# Side-chain swaps in a nanobody against an archaeal translation elongation factor-like protein

Target sequence: MEKMNEEKNVGVVIQYFAKAQAAAVQITEGEVKVGDTLRFKGSTTDFEQEIDSMQVDRNPVQNAKAGEAVGIAVKERVRPNDKVFLVQ

Starting nanobody, numbered sequentially along the chain: QVQLQESGGGLVQAGGSLRLSCAASGSIFSILFEGWYRQAPGKEREFVAGIFTTGGEYYADSVKGRFTISRDNDTVYLQMNSLKPEDTAVYYCAAIVIGGGGSFDFDMYWGQGTQVTVSS

All structures and binding outcomes here are computational predictions, and none has been measured.

## Phenylalanine 52 to tyrosine and aspartate 105 to threonine

The binder's Phe52, in CDR2, lies against target Val13, Ile14, Pro80 and Asn81, while Asp105, in CDR3, forms a salt bridge with target Arg58. The variant's predicted grip is far looser than before, and no reliable pose emerges. Either the added hydroxyl or the lost charge could be responsible.

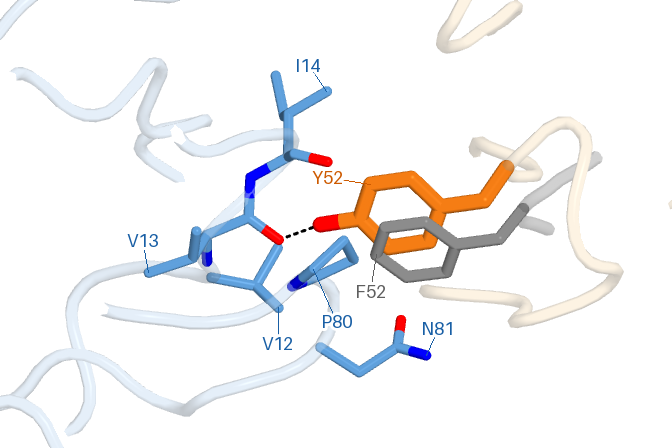
Phenylalanine 52 to tyrosine near target Ile14, Pro80 and Asn81, with the old side chain gray, the new one orange and target residues blue. The close-ups each come from a single predicted structure, whose polar contacts are dashed; some don't hold up in repeat predictions, and the text doesn't count them.

## Phenylalanine 33 to tyrosine and phenylalanine 52 to leucine

Phe33, in CDR1, shares target Ile14 with Phe52. Given both swaps, the binder will likely bind far worse. The model cannot place it with confidence, and this variant alone does not separate the two changes.

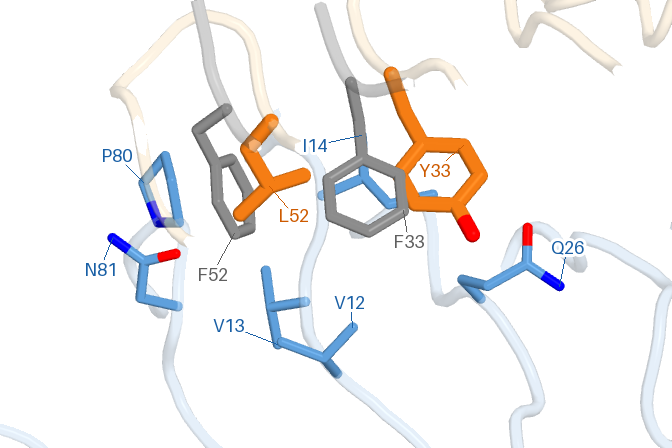
Phenylalanine 33 to tyrosine and phenylalanine 52 to leucine, near target Ile14, Gln26 and Asn81.

## Phenylalanine 104 to glycine

In CDR3, Phe104 spreads across target Phe17, Ala20, Ala22, Ala23, Gln55 and Gly71. With glycine there, predicted affinity is lowered. Gly104 only grazes target Phe17 and Ala20, so the loss probably reflects surface that the ring no longer buries.

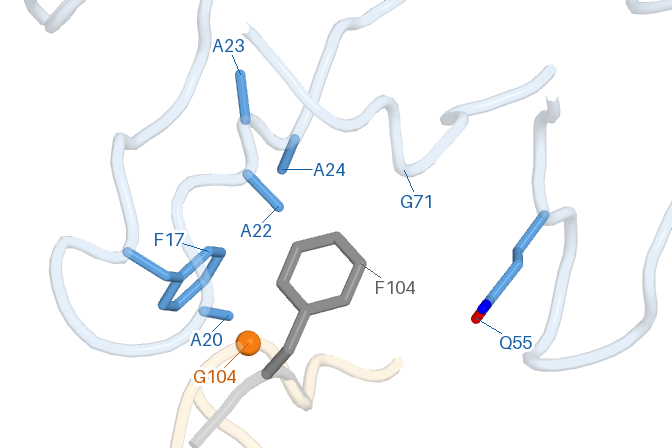
Phenylalanine 104 to glycine, near target Phe17, Ala20 and Gln55.

## Phenylalanine 52 to leucine

This swap alone replaces the ring that meets target Val13, Ile14, Pro80 and Asn81. The prediction flags an affinity gain, and the variant becomes the parent sequence.

Leu52 keeps target Ile14 and Asn81. Binder Thr54 and Tyr58 gain hydrogen bonds to target Asn81, Tyr58 gives up one to target Asn9, and Phe33 reaches target Gln26. The smaller side chain may let CDR2 settle against the target. The result also implicates Tyr33 in the earlier paired loss.

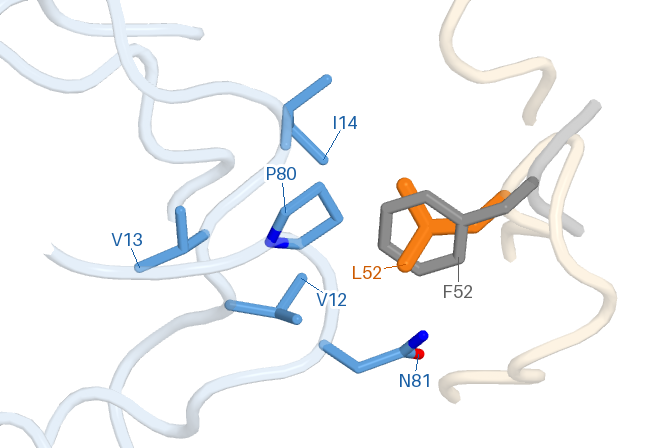
Phenylalanine 52 to leucine, near target Ile14, Pro80 and Asn81.

## Phenylalanine 33 to isoleucine and tyrosine 58 to phenylalanine

Phe33 rests on target Ile14 and Gln26, while Tyr58, in CDR2, touches target Val12 and hydrogen-bonds to Asn81. With these swaps, the binder likely ranks far below the parent sequence. Its pose is uncertain, and losing either the ring at 33 or the hydroxyl at 58 could matter.

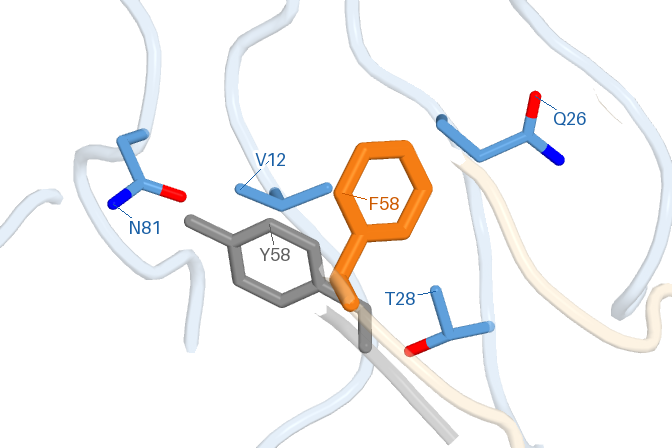
Tyrosine 58 to phenylalanine, near target Val12 and Asn81.

## Isoleucine 98 to valine and phenylalanine 106 to glycine

Both CDR3 residues contact target Phe17, and Phe106 also covers target Ala24, Ala69 and Gly71. With the two shortened, predicted binding weakens sharply, leaving no dependable pose. Removing a whole ring is the more drastic change, though its effect is not isolated.

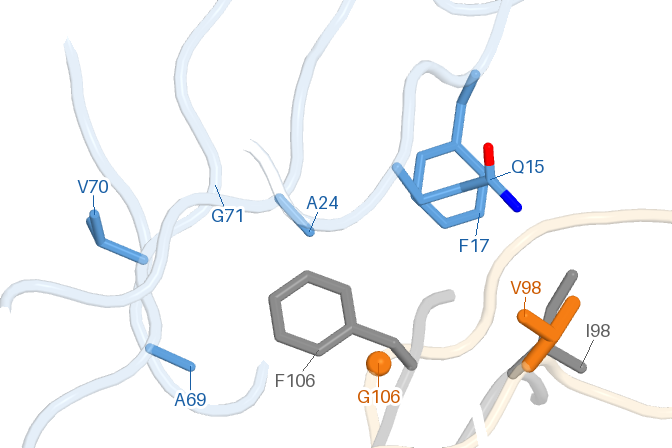
Isoleucine 98 to valine and phenylalanine 106 to glycine, overlaid on the earlier pose near target Phe17, Ala24 and Ala69.

## Leucine 52 to isoleucine and aspartate 107 to glutamate

Leu52 meets target Ile14 and Asn81, and Asp107, in CDR3, pairs with target Arg58. The variant's modelled grip is much looser than before. Ile52 keeps both contacts and adds target Val12, whereas Glu107 finds no lasting partner. The longer acid may misplace its charge, although isoleucine's different branching could also contribute.

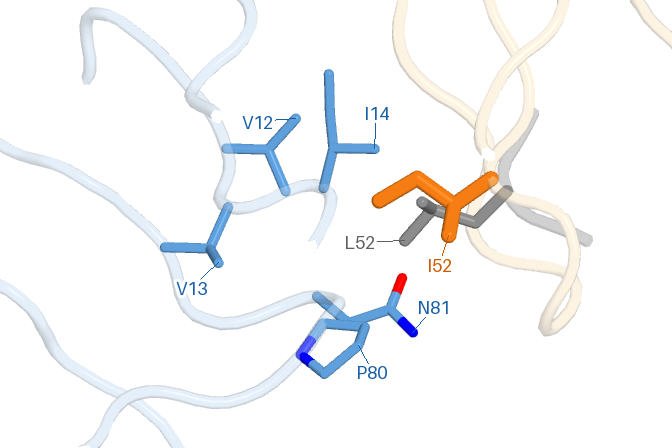
Leucine 52 to isoleucine, near target Val12, Ile14 and Asn81.

## Tyrosine 58 to lysine and phenylalanine 104 to alanine

Tyr58 engages target Val12 and Asn81, while Phe104 covers the patch around target Phe17 and Ala20. So altered, the binder will likely bind much worse. No convincing complex forms in the model, plausibly because two separate loops each lose an aromatic contact.

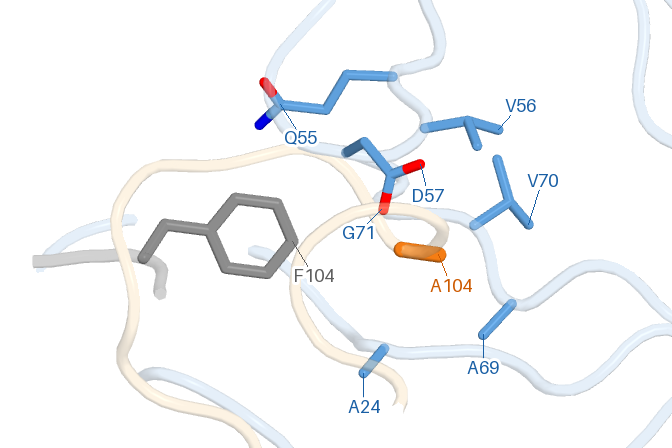
Phenylalanine 104 to alanine, overlaid on the earlier pose near target Ala24, Gln55 and Gly71.

## Glycine 56 to phenylalanine and phenylalanine 106 to isoleucine

Gly56, in CDR2, brushes target Asn81, and Phe106 lies over target Phe17, Ala24, Ala69 and Gly71. Relative to the parent sequence, computed affinity is greatly lowered. The pose is unresolved; isoleucine may cover this patch poorly, but the added bulk at 56 confounds that reading.

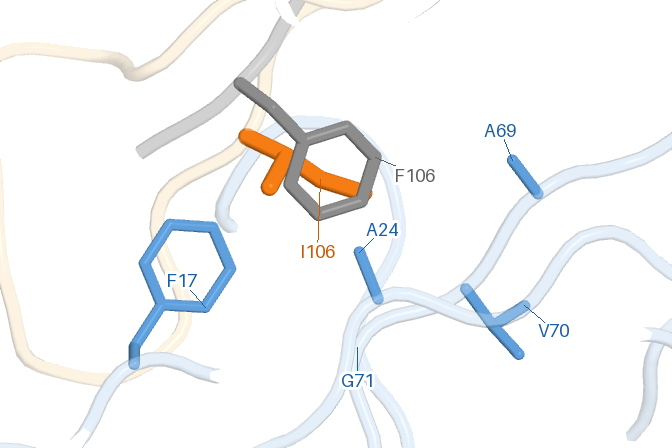
Phenylalanine 106 to isoleucine, near target Phe17, Ala24 and Ala69.

## Phenylalanine 106 to threonine

Here only the ring over target Phe17, Ala24, Ala69 and Gly71 is replaced. The prediction flags a large affinity loss, with no trustworthy pose. Small target side chains leave a shallow nonpolar surface, which short, polar threonine probably cannot cover.

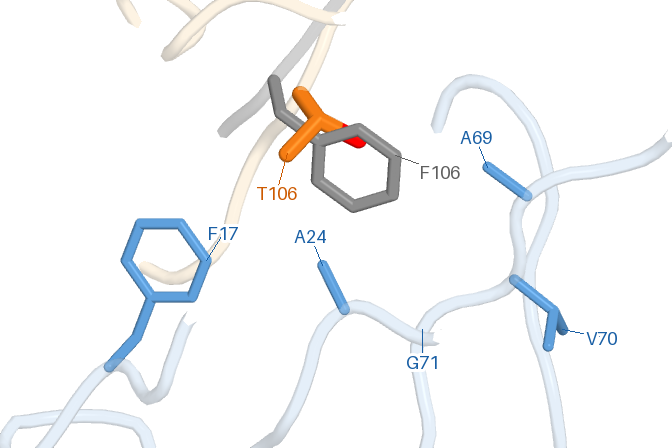
Phenylalanine 106 to threonine, near target Phe17, Ala69 and Gly71.

## Glycine 56 to phenylalanine and phenylalanine 104 to valine

Gly56 lightly touches target Asn81, while Phe104 reaches from target Phe17 to Gln55 and Gly71. The variant likely ranks below the parent sequence.

Phe56 packs against target Asn81, but Val104 retains only target Phe17 and Ala22. Binder Thr54 loses its hydrogen bond to target Asn81, and Ser103 its packing against target Lys19. Since Phe56 permits a pose here, Ile106 looks the likelier cause of the earlier, larger loss.

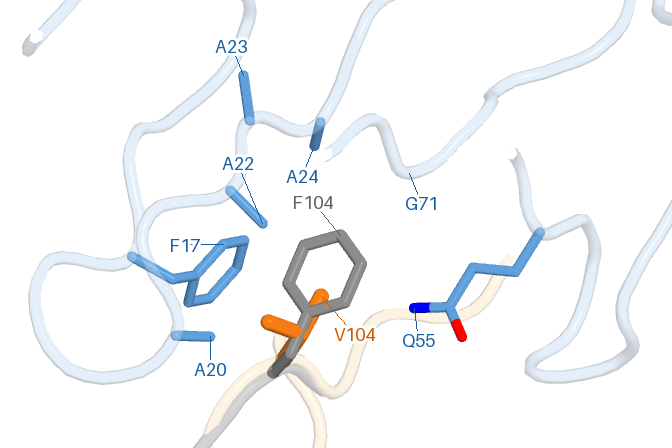
Phenylalanine 104 to valine, near target Phe17 and Ala22.

## Phenylalanine 106 to histidine

This swap puts a different aromatic ring in place of the one facing target Phe17, Ala24, Ala69 and Gly71. Predicted binding weakens greatly, and the binder has no settled position. Histidine is smaller and more polar, so the patch appears to need a broad hydrophobic face as well as flatness.

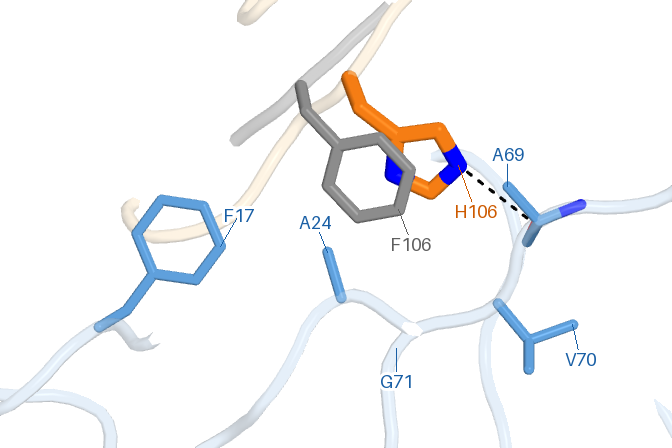
Phenylalanine 106 to histidine, near target Phe17, Ala24 and Val70.

## Isoleucine 96 to tyrosine

Ile96, in CDR3, sits between target Ile14 and Ala69. The tyrosine variant's predicted grip is far looser than before. No credible pose is found, perhaps because a long, rigid ring cannot fit where a compact aliphatic chain does.

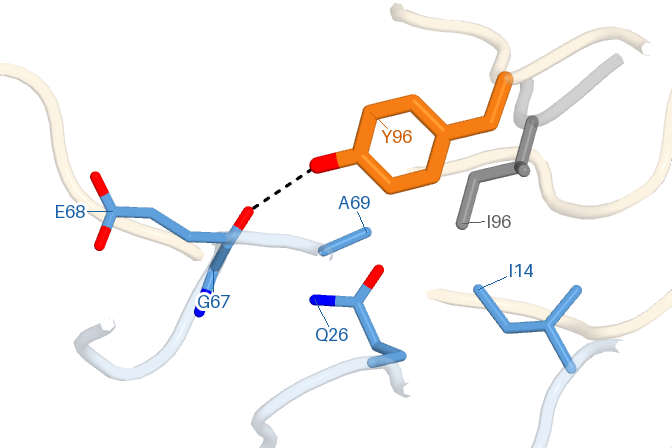
Isoleucine 96 to tyrosine, near target Ile14, Gln26 and Ala69.

## Tyrosine 58 to histidine and phenylalanine 104 to tyrosine

Tyr58 contacts target Val12 and Asn81, and Phe104 occupies the patch around target Phe17 and Ala20. Given these swaps, the binder will likely bind far better, and both pass into the parent sequence.

His58 preserves the packing on target Val12 and the hydrogen bond to Asn81. Tyr104 shifts to target Lys19, in a helix, where its ring could lie along the lysine's hydrocarbon chain. Binder Thr54 loses its bond to target Asn81, and Ser103 its packing on Lys19. These contacts do not explain so large a gain, and neither swap can be credited alone.

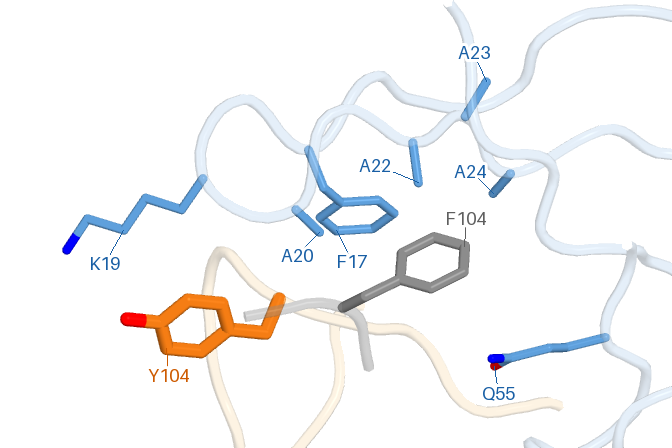
Phenylalanine 104 to tyrosine, near target Phe17, Lys19 and Ala20.

## Isoleucine 96 to phenylalanine and serine 103 to leucine

Ile96 contacts target Ile14 and Ala69, while Ser103, also in CDR3, skims target Phe17, Ala18 and Lys19. With both enlarged, predicted affinity is greatly lowered.

Phe96 keeps the same partners, and Leu103 only brushes target Ala20 and Gln55. Binder Tyr104 moves from target Lys19 to Gln55, and Phe106 loses target Val70, suggesting a displaced loop.

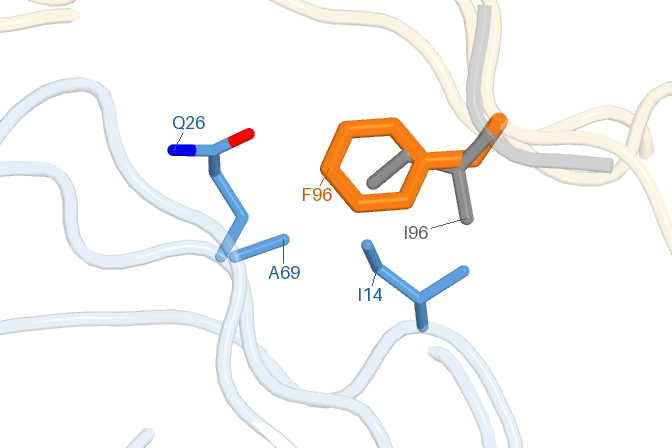
Isoleucine 96 to phenylalanine, near target Ile14 and Ala69.

## Isoleucine 96 to phenylalanine

The residue between target Ile14 and Ala69 now changes alone. The prediction flags a large affinity loss.

Phe96 again keeps both contacts, but binder Tyr104 trades target Lys19 for Phe17 and Ala20, Phe106 leaves target Phe17, and Asp107 loses its salt bridge to target Arg58. Extra bulk at 96 seems to push the rest of CDR3 out of position, even without a hydroxyl.

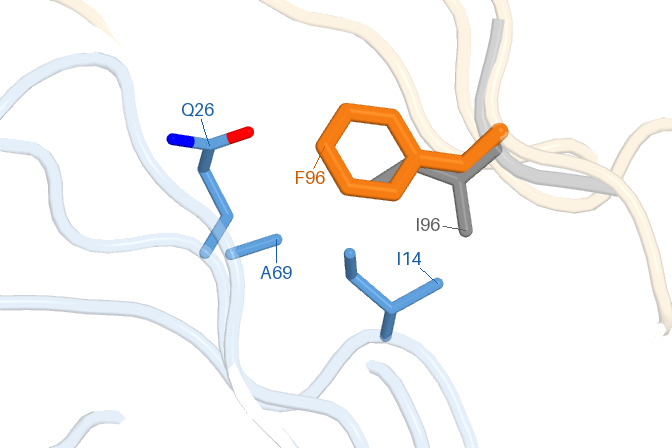
Isoleucine 96 to phenylalanine, near target Ile14, Gln26 and Ala69.

## Leucine 32 to serine and tyrosine 59 to phenylalanine

Leu32, in CDR1, lies against target Ile14 and Gln15, whereas Tyr59, in CDR2, makes no sustained contact. This variant likely ranks below the parent sequence.

Ser32 only grazes target Ile14, and Phe59 remains unengaged. Binder Ile96 loses target Ala69, Ile98 gains target Gln15, and Tyr104 exchanges target Lys19 for Phe17 and Ala20. Reduced hydrophobic cover at 32 is the simplest explanation, though an indirect effect from 59 remains possible.

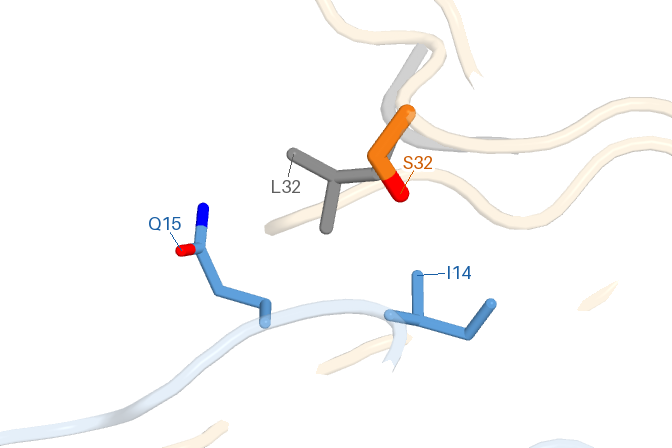
Leucine 32 to serine, near target Ile14 and Gln15.

## Glycine 56 to threonine and histidine 58 to tyrosine

Gly56 barely reaches target Asn81, to which His58 hydrogen-bonds while touching target Val12. With these swaps, computed binding weakens sharply and the pose becomes unreliable. Tyr58 is accommodated in earlier designs, so Thr56 may strain the loop, but losing histidine could also matter.

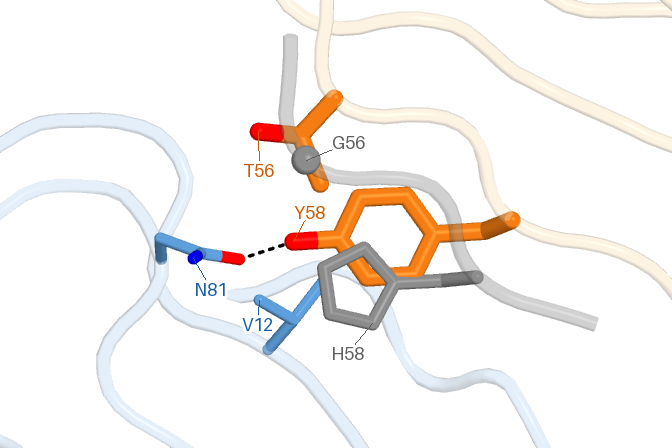
Glycine 56 to threonine and histidine 58 to tyrosine, near target Val12 and Asn81.

## Phenylalanine 33 to alanine

Phe33 spans target Ile14 and Gln26. The alanine variant's predicted grip is much looser than before.

Ala33 retains only target Ile14. Binder Thr54 regains its bond to target Asn81, but Tyr104 slides from target Lys19 to Phe17 and Ala20, Phe106 loses target Phe17, and Asp107 parts from target Arg58. The ring at 33 may therefore help hold CDR3 in place.

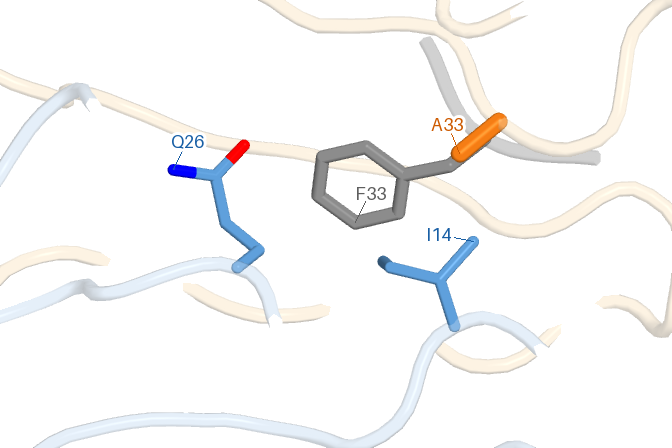
Phenylalanine 33 to alanine, near target Ile14 and Gln26.

## What the predictions favor against this target

The best design carries phenylalanine 52 to leucine, tyrosine 58 to histidine and phenylalanine 104 to tyrosine. It is predicted to bind far better than the starting nanobody, through a confidently modelled interface.

Final sequence: QVQLQESGGGLVQAGGSLRLSCAASGSIFSILFEGWYRQAPGKEREFVAGILTTGGEHYADSVKGRFTISRDNDTVYLQMNSLKPEDTAVYYCAAIVIGGGGSYDFDMYWGQGTQVTVSS

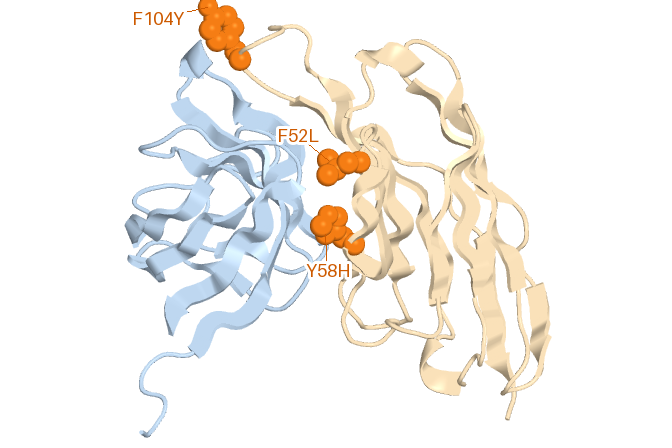
The final complex, with the target pale blue, the binder pale orange and side chains that differ from the start as orange spheres.

The predictions favor closely fitted hydrophobic cover over the target's strands. Binder Leu32, Phe33, Leu52 and Ile96 gather around target Ile14, while Phe106 covers target Phe17, Ala24 and Ala69 to Gly71. Positions 33 and 106 do best with phenylalanine, and 52 and 96 with compact aliphatic chains, leucine and isoleucine respectively. Position 104 favors a large aromatic residue, and 58 a ring able to hydrogen-bond to target Asn81, with Tyr104 and His58 supported as a pair.

Polar contacts complete the modelled interface. Binder Asp105 and Asp107 pair with target Arg58, and both are best kept, though neither is varied alone. Untested framework residues add a hydrogen bond from Tyr37 to target Gln26, packing from Phe47 on target Gln26 and Thr28, and a salt bridge from Glu44 to target Lys65.

The predictions argue most clearly against smaller or polar residues at 106, aromatic rings at 96, and stripping the side chain from 33 or 104. Paired swaps give weaker grounds for avoiding a hydroxyl at 33, a shorter residue at 32 and added bulk at 56.